The target is the anti-sigma F factor antagonist from Halobacteroidaceae.

Target sequence: MELEIERVGVNLIVRIDGSLDLHTVDTLRKRIDEKLTGEVGIQNMILNLKNVDFIDSSGLGFIIGRYKQINNHGGKLKIINVNNSIKQVFELSGILKIVDVFTDEQEALQAV

Starting minibinder sequence: SPVVNFDFGASGLTEEERVDMGFELALHAFLALREYGKLKGRGLDTSKVEAEMREYYEQLLSLERHVKNEEVKEIARHNREYYRKILQ

This is the structural model for those sequences.
Amino acid sequence: MELEIERVGVNLIVRIDGSLDLHTVDTLRKRIDEKLTGEVGIQNMILNLKNVDFIDSSGLGFIIGRYKQINNHGGKLKIINVNNSIKQVFELSGILKIVDVFTDEQEALQAV
Amino acid sequence: SPVVNFDFGASGLTEEERVDMGFELALHAFLALREYGKLKGRGLDTSKVEAEMREYYEQLLSLERHVKNEEVKEIARHNREYYRKILQ
Repeated sequence: MELEIERVGVNLIVRIDGSLDLHTVDTLRKRIDEKLTGEVGIQNMILNLKNVDFIDSSGLGFIIGRYKQINNHGGKLKIINVNNSIKQVFELSGILKIVDVFTDEQEALQAV
Repeated sequence: SPVVNFDFGASGLTEEERVDMGFELALHAFLALREYGKLKGRGLDTSKVEAEMREYYEQLLSLERHVKNEEVKEIARHNREYYRKILQ
């Protein structure tokens, strides 16, 4: 599991390479929390799932946790590069009711 | 029996508690749905998971009725509608 975090203006871009599951979510949460604590003015989070092929219930909990974290500051959680298998999980779970999904980083960064 | 059995109408619940319980219910409802699809795709008996799903259906109705948070209400409605199509 690899994680890249980049700030662009008020947006925190989180690029995840690996699975969103019981074995990965604690490390991902800690890394994101450290970055958010160290940054002033972060408003939105963009999860880039281009290299994520698997998600379990712990992974869904991670996404919900990020939504609650950003929404508590009045921001939005955006998700990009969702493949068809992950999209099906999102549709069945109802996650699409609380996150905005975009095609790529440029589209997500320009959306308000 | 279901893994969770929430009473969203219970006296003394705060809205924050109702919201947190609602997210937990939605995750378990999704797990049951995924198990149903797995069993169905293998041609295996689905009666036990369907019984569990019927109990989650009632909890989703209760959640939708009592929670004030619009986003959680939409999640409850979404999962309930999906369940209704399967359990007919």

All structures and binding outcomes here are computed predictions, not laboratory measurements.

## Design 1: Proline in helix 3

What happens when the binder changes from H to P at position 78?

Prediction: The design comes out behind the template, the best design so far, which for now is the starting sequence. Neither is placed reliably on the target, so contacts cannot explain the loss. Proline tends to break helices and may disturb helix 3.

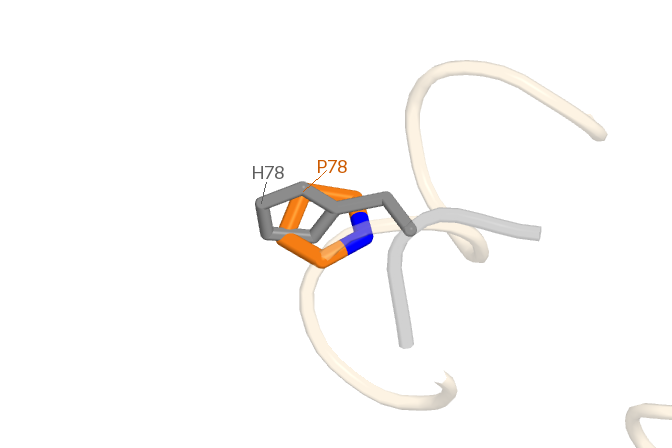
H to P at position 78, old binder overlaid on the new pose, with the old side chain gray, the new one orange and no target residue (blue in close-ups) near enough to draw. The close-ups each come from a single predicted structure, whose polar contacts are dashed; a bond that most other predictions lack is treated as absent in the text.

## Design 2: A flexible side chain

Does L to M at position 33, in helix 1, make a difference?

Prediction: Predicted binding is essentially unchanged, and the template stays. Both poses are uncertain, but these similarly sized hydrophobic residues are plausibly interchangeable.

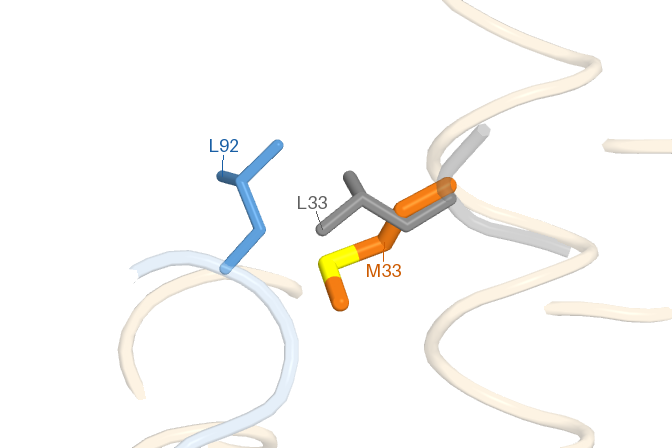
L to M at position 33, with target L92.

## Design 3: Two phenylalanines

How does helix 1 take F to Q at position 23 plus F to Y at position 30?

Prediction: Predicted binding is reduced. Both mutations add polarity, which may be unwelcome, but there are no dependable contacts to consult and either could be responsible.

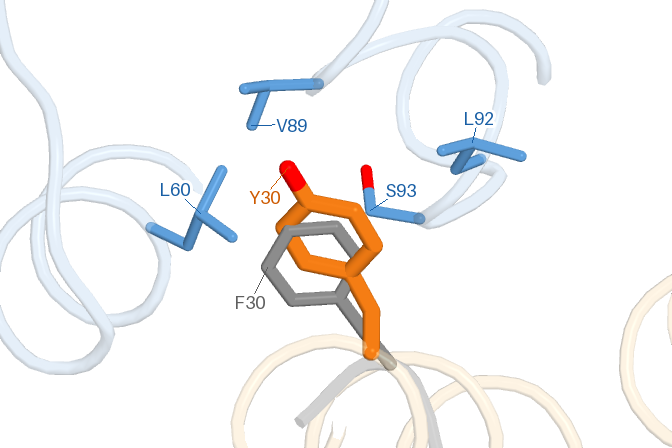
F to Y at position 30, with target L60, V89, L92 and S93.

## Design 4: Size and charge

What about F to V at position 23 with L to K at position 33?

Prediction: This pair falls behind the template. The binder's placement remains unresolved, though shrinking one side chain and charging another may cost helix 1 useful hydrophobic surface.

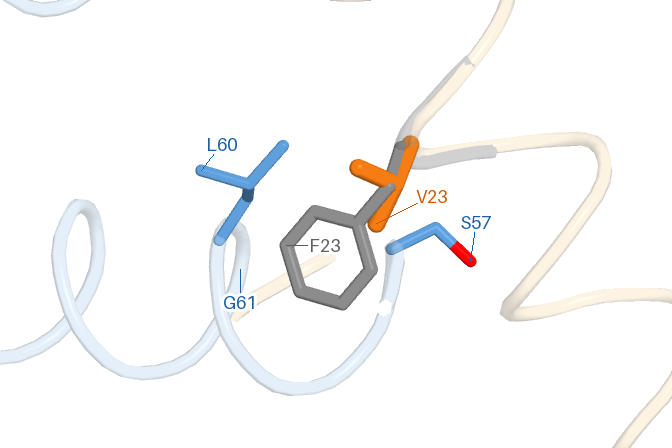
F to V at position 23, old binder overlaid on the new pose, with target S57, L60 and G61.

## Design 5: A smaller ring

How does F to H at position 30 fare alone?

Prediction: It comes out behind. Without a trustworthy pose, we can only infer that histidine's smaller, more polar ring is a poor substitute.

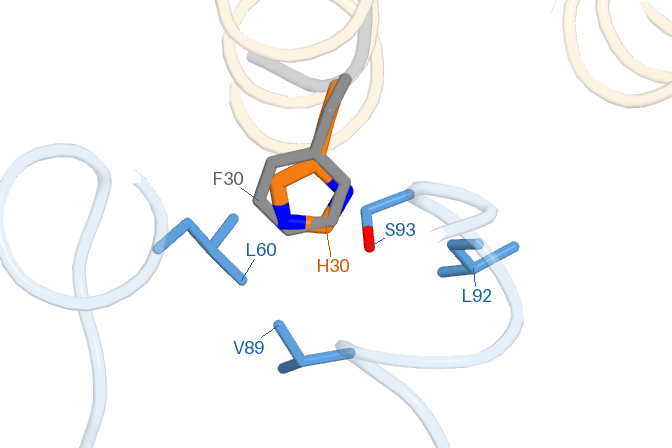
F to H at position 30, with target L60, V89, L92 and S93.

## Design 6: An acid in helix 1

What does L to E at position 27 do?

Prediction: It reduces predicted binding. Neither version docks convincingly, but the result would fit a position that prefers hydrocarbon to charge.

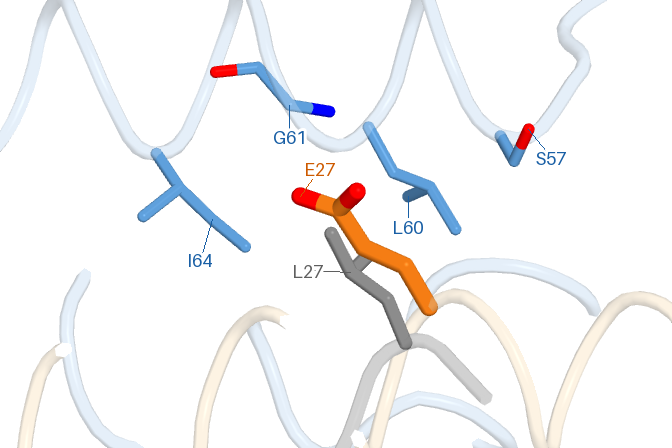
L to E at position 27, with target S57, L60, G61 and I64.

## Design 7: A pair in helix 3

What follows from I to D at position 75 plus Y to M at position 82?

Prediction: The design trails the template, again with no reliable contacts. Aspartate is charged and forms helices poorly, but its effect cannot be separated from methionine's.

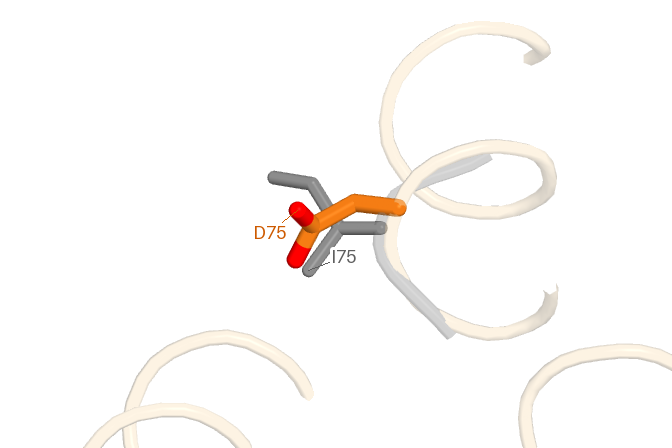
I to D at position 75, old binder overlaid on the new pose, with no target residue near enough to draw.

## Design 8: A larger ring

How about F to W at position 30?

Prediction: Predicted binding drops. The pose is still uncertain, but with histidine also behind, this position appears to prefer phenylalanine's size and wholly nonpolar ring.

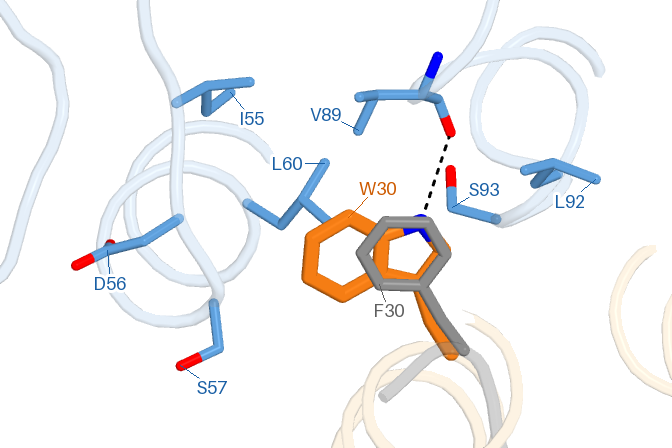
F to W at position 30, with target residues including S57, L60, V89 and L92.

## Design 9: From ring to branch

What does Y to I at position 82 bring to helix 3?

Prediction: The design comes out ahead and becomes the template. The binder now has a credible pose, in which its I82 just grazes target L92. So light a contact hardly explains the gain; removing the bulky tyrosine may let the helix settle against the target.

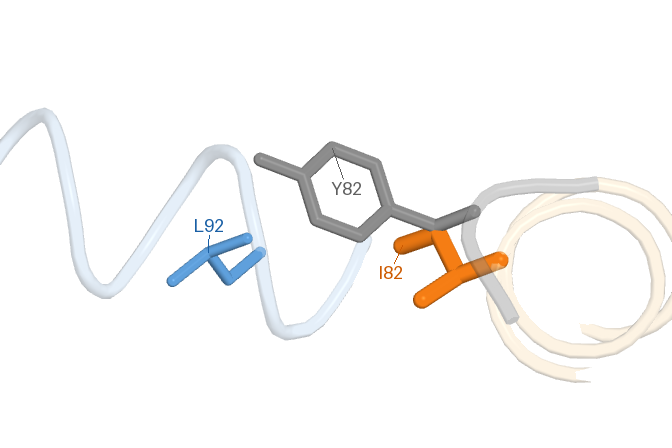
Y to I at position 82, with target L92.

## Design 10: From branch to chain

In the same helix, what is the effect of I to M at position 75?

Prediction: Predicted binding is greatly improved, and M75 joins the template. Where I75 rests against target K97, methionine also reaches target G94. Glycine has no side chain, which probably leaves room for a long, flexible partner to lie against this loop.

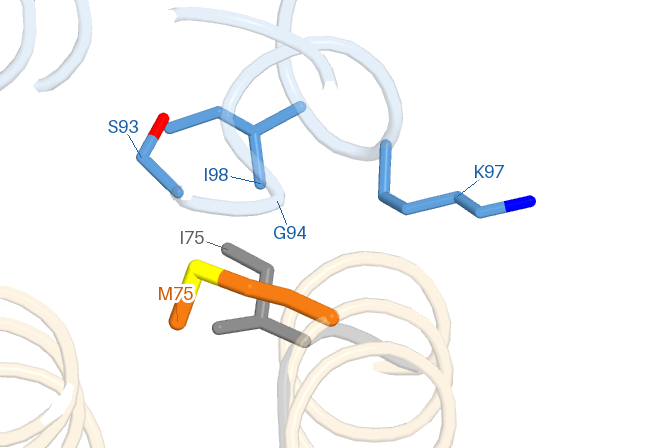
I to M at position 75, with target S93, G94, K97 and I98.

## Design 11: Trading polarity

What if L to S at position 27 accompanies E to I at position 71, in helix 3?

Prediction: The design lands far behind, and its pose becomes uncertain. In the template, binder L27 nestles against target L60 and I64, while binder E71 hydrogen-bonds to target Y67 and touches I98. Serine offers little hydrophobic surface and isoleucine cannot make that bond, so either loss could matter.

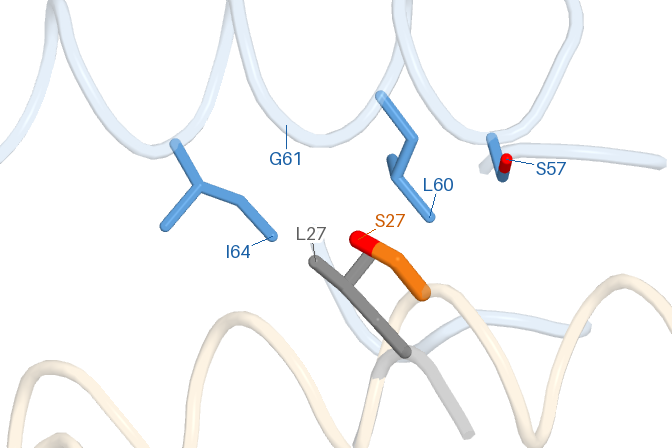
L to S at position 27, with target S57, L60, G61 and I64.

## Design 12: A hydroxyl and a shorter branch

How do F to Y at position 23 and L to V at position 33 fare together?

Prediction: Predicted binding is sharply reduced, and no dependable pose remains. The template's F23 sits against target I64, Y67, K68 and I98, and its L33 meets target L92. The added hydroxyl may be hard to accommodate, or valine may fall short of its partner.

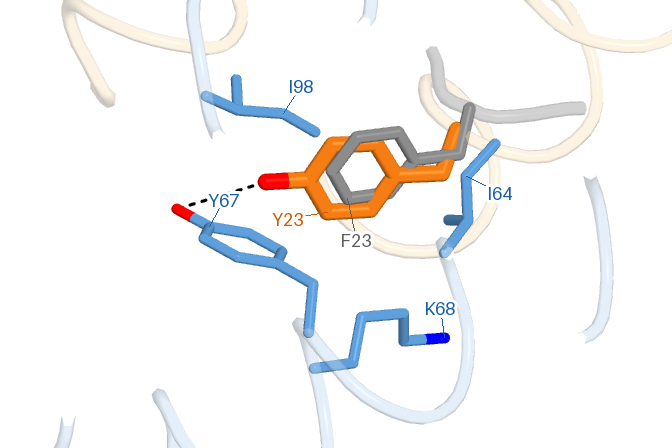
F to Y at position 23, with target I64, Y67, K68 and I98.

## Design 13: A shorter acid

Does E to D at position 74, in helix 3, matter?

Prediction: The two come out about level, so the template keeps E74. Either acid lies against target K97, suggesting that this positively charged neighbour accepts both lengths.

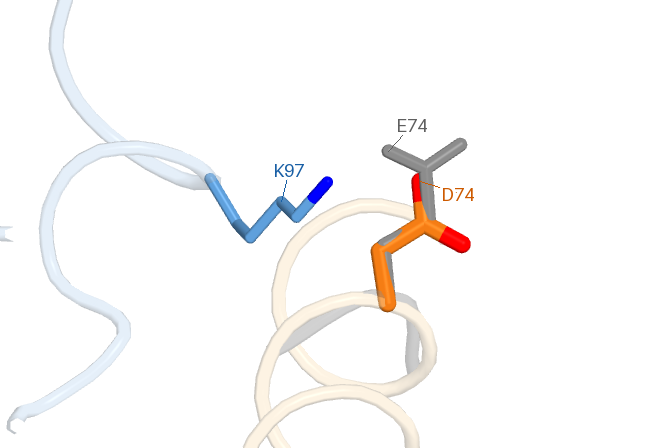
E to D at position 74, with target K97.

## Design 14: Two glutamates

What comes of E to K at position 55 with E to D at position 71?

Prediction: Predicted binding is about the same, and neither mutation is kept. Position 55, in helix 2, makes no lasting target contact with either charge. Binder D71 preserves glutamate's hydrogen bond to target Y67 and its contact with I98, which may explain the tie.

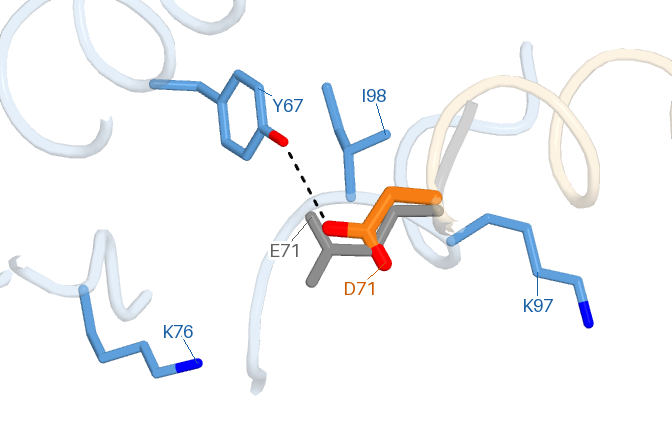
E to D at position 71, with target Y67, K76, K97 and I98.

## Design 15: Two aspartates

And if E to D at position 71 comes instead with L to D at position 31, in helix 1?

Prediction: This design comes out ahead, and both mutations enter the template. Binder L31 simply leans on target S57, whereas D31 hydrogen-bonds to it, a natural pairing for an acid and serine. Binder D71 loses the bond to target Y67 and only brushes Y67, K97 and I98. Elsewhere, binder L27, F30 and M75 gain contacts with target G61, S57 and I98, respectively. Design 14 hints that D31 drives the gain, but it is not tested alone.

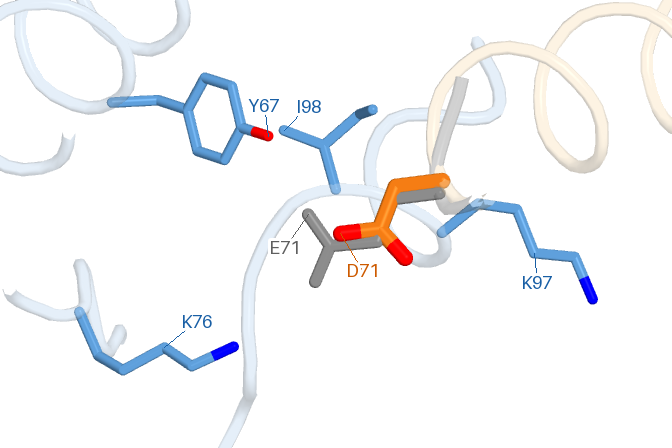
E to D at position 71, with target Y67, K76, K97 and I98.

## Design 16: Bigger aromatics

What happens with F to W at position 23 and H to Y at position 78?

Prediction: Predicted binding falls steeply. Binder W23 keeps target I64 and I98 but loses Y67 and K68. Like histidine, binder Y78 touches target G94 and hydrogen-bonds to the backbone of E91, but its packing shifts from K97 to E91. Although binder D71 gains a hydrogen bond to target Y67, binder M75 loses target G94, K97 and I98. One or both larger rings may be prying the surfaces apart.

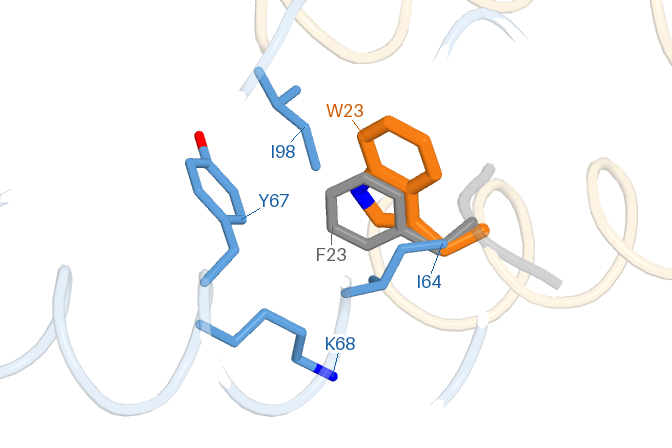
F to W at position 23, with target I64, Y67, K68 and I98.

## Design 17: Moving a ring

How does L to F at position 27 combine with F to D at position 30?

Prediction: The pair comes out far behind, with no reliable placement. The template's L27 fits against target L60, G61 and I64, and its F30 covers target S57, L60, V89, L92 and S93. Crowding at position 27 and burying a charge at position 30 are both plausible causes.

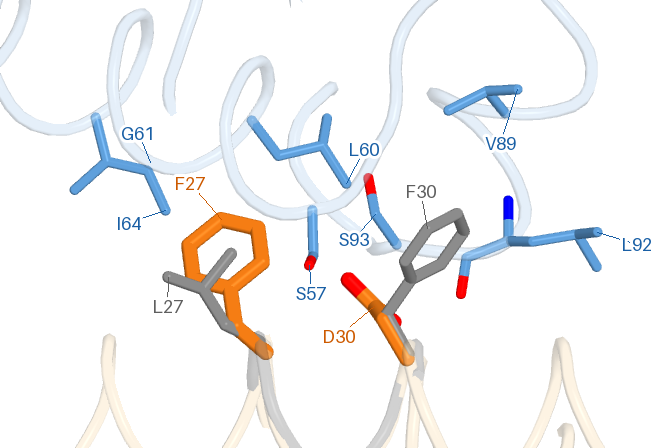
L to F at position 27 and F to D at position 30, overlaid on the template's pose, with target residues including L60, I64, V89 and L92.

## What the target wants

Design 15 is the best overall, far ahead of the start in the prediction. It carries L to D at position 31, E to D at position 71, I to M at position 75 and Y to I at position 82.

Final sequence: SPVVNFDFGASGLTEEERVDMGFELALHAFDALREYGKLKGRGLDTSKVEAEMREYYEQLLSLERHVKNEDVKEMARHNREIYRKILQ

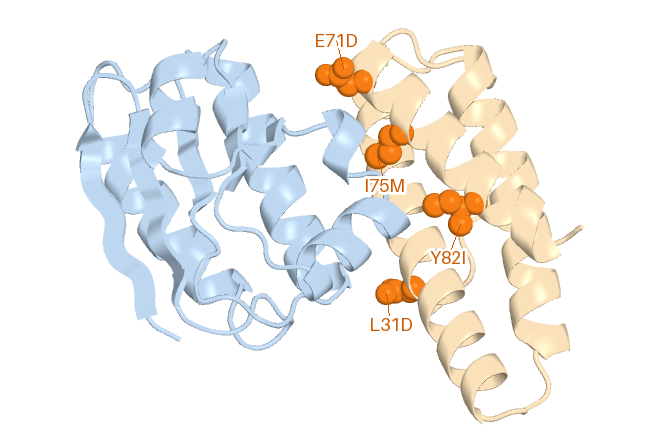
The final complex, with the target pale blue, the binder pale orange and side chains that differ from the start as orange spheres.

The predictions favor a hydrophobic face on binder helix 1: F23 and L27 around target I64, F30 against target L60, V89 and L92, and L33 beside target L92. Acids complement this face, with binder D20 forming a salt bridge to target K68 and binder D31 hydrogen-bonding to target S57.

On helix 3, they favor flexible M75 against target G94, K97 and I98, and compact I82 against target L92. Polar side chains engage the target's backbone, binder H78 at E91 and binder N79 at S93 and G94. Either acid appears acceptable at binder positions 71 and 74.

The predictions argue against charge at position 27, replacing F30, proline at position 78 and tyrosine at position 82. Replacing F23 also looks risky, although that evidence comes only from paired mutations.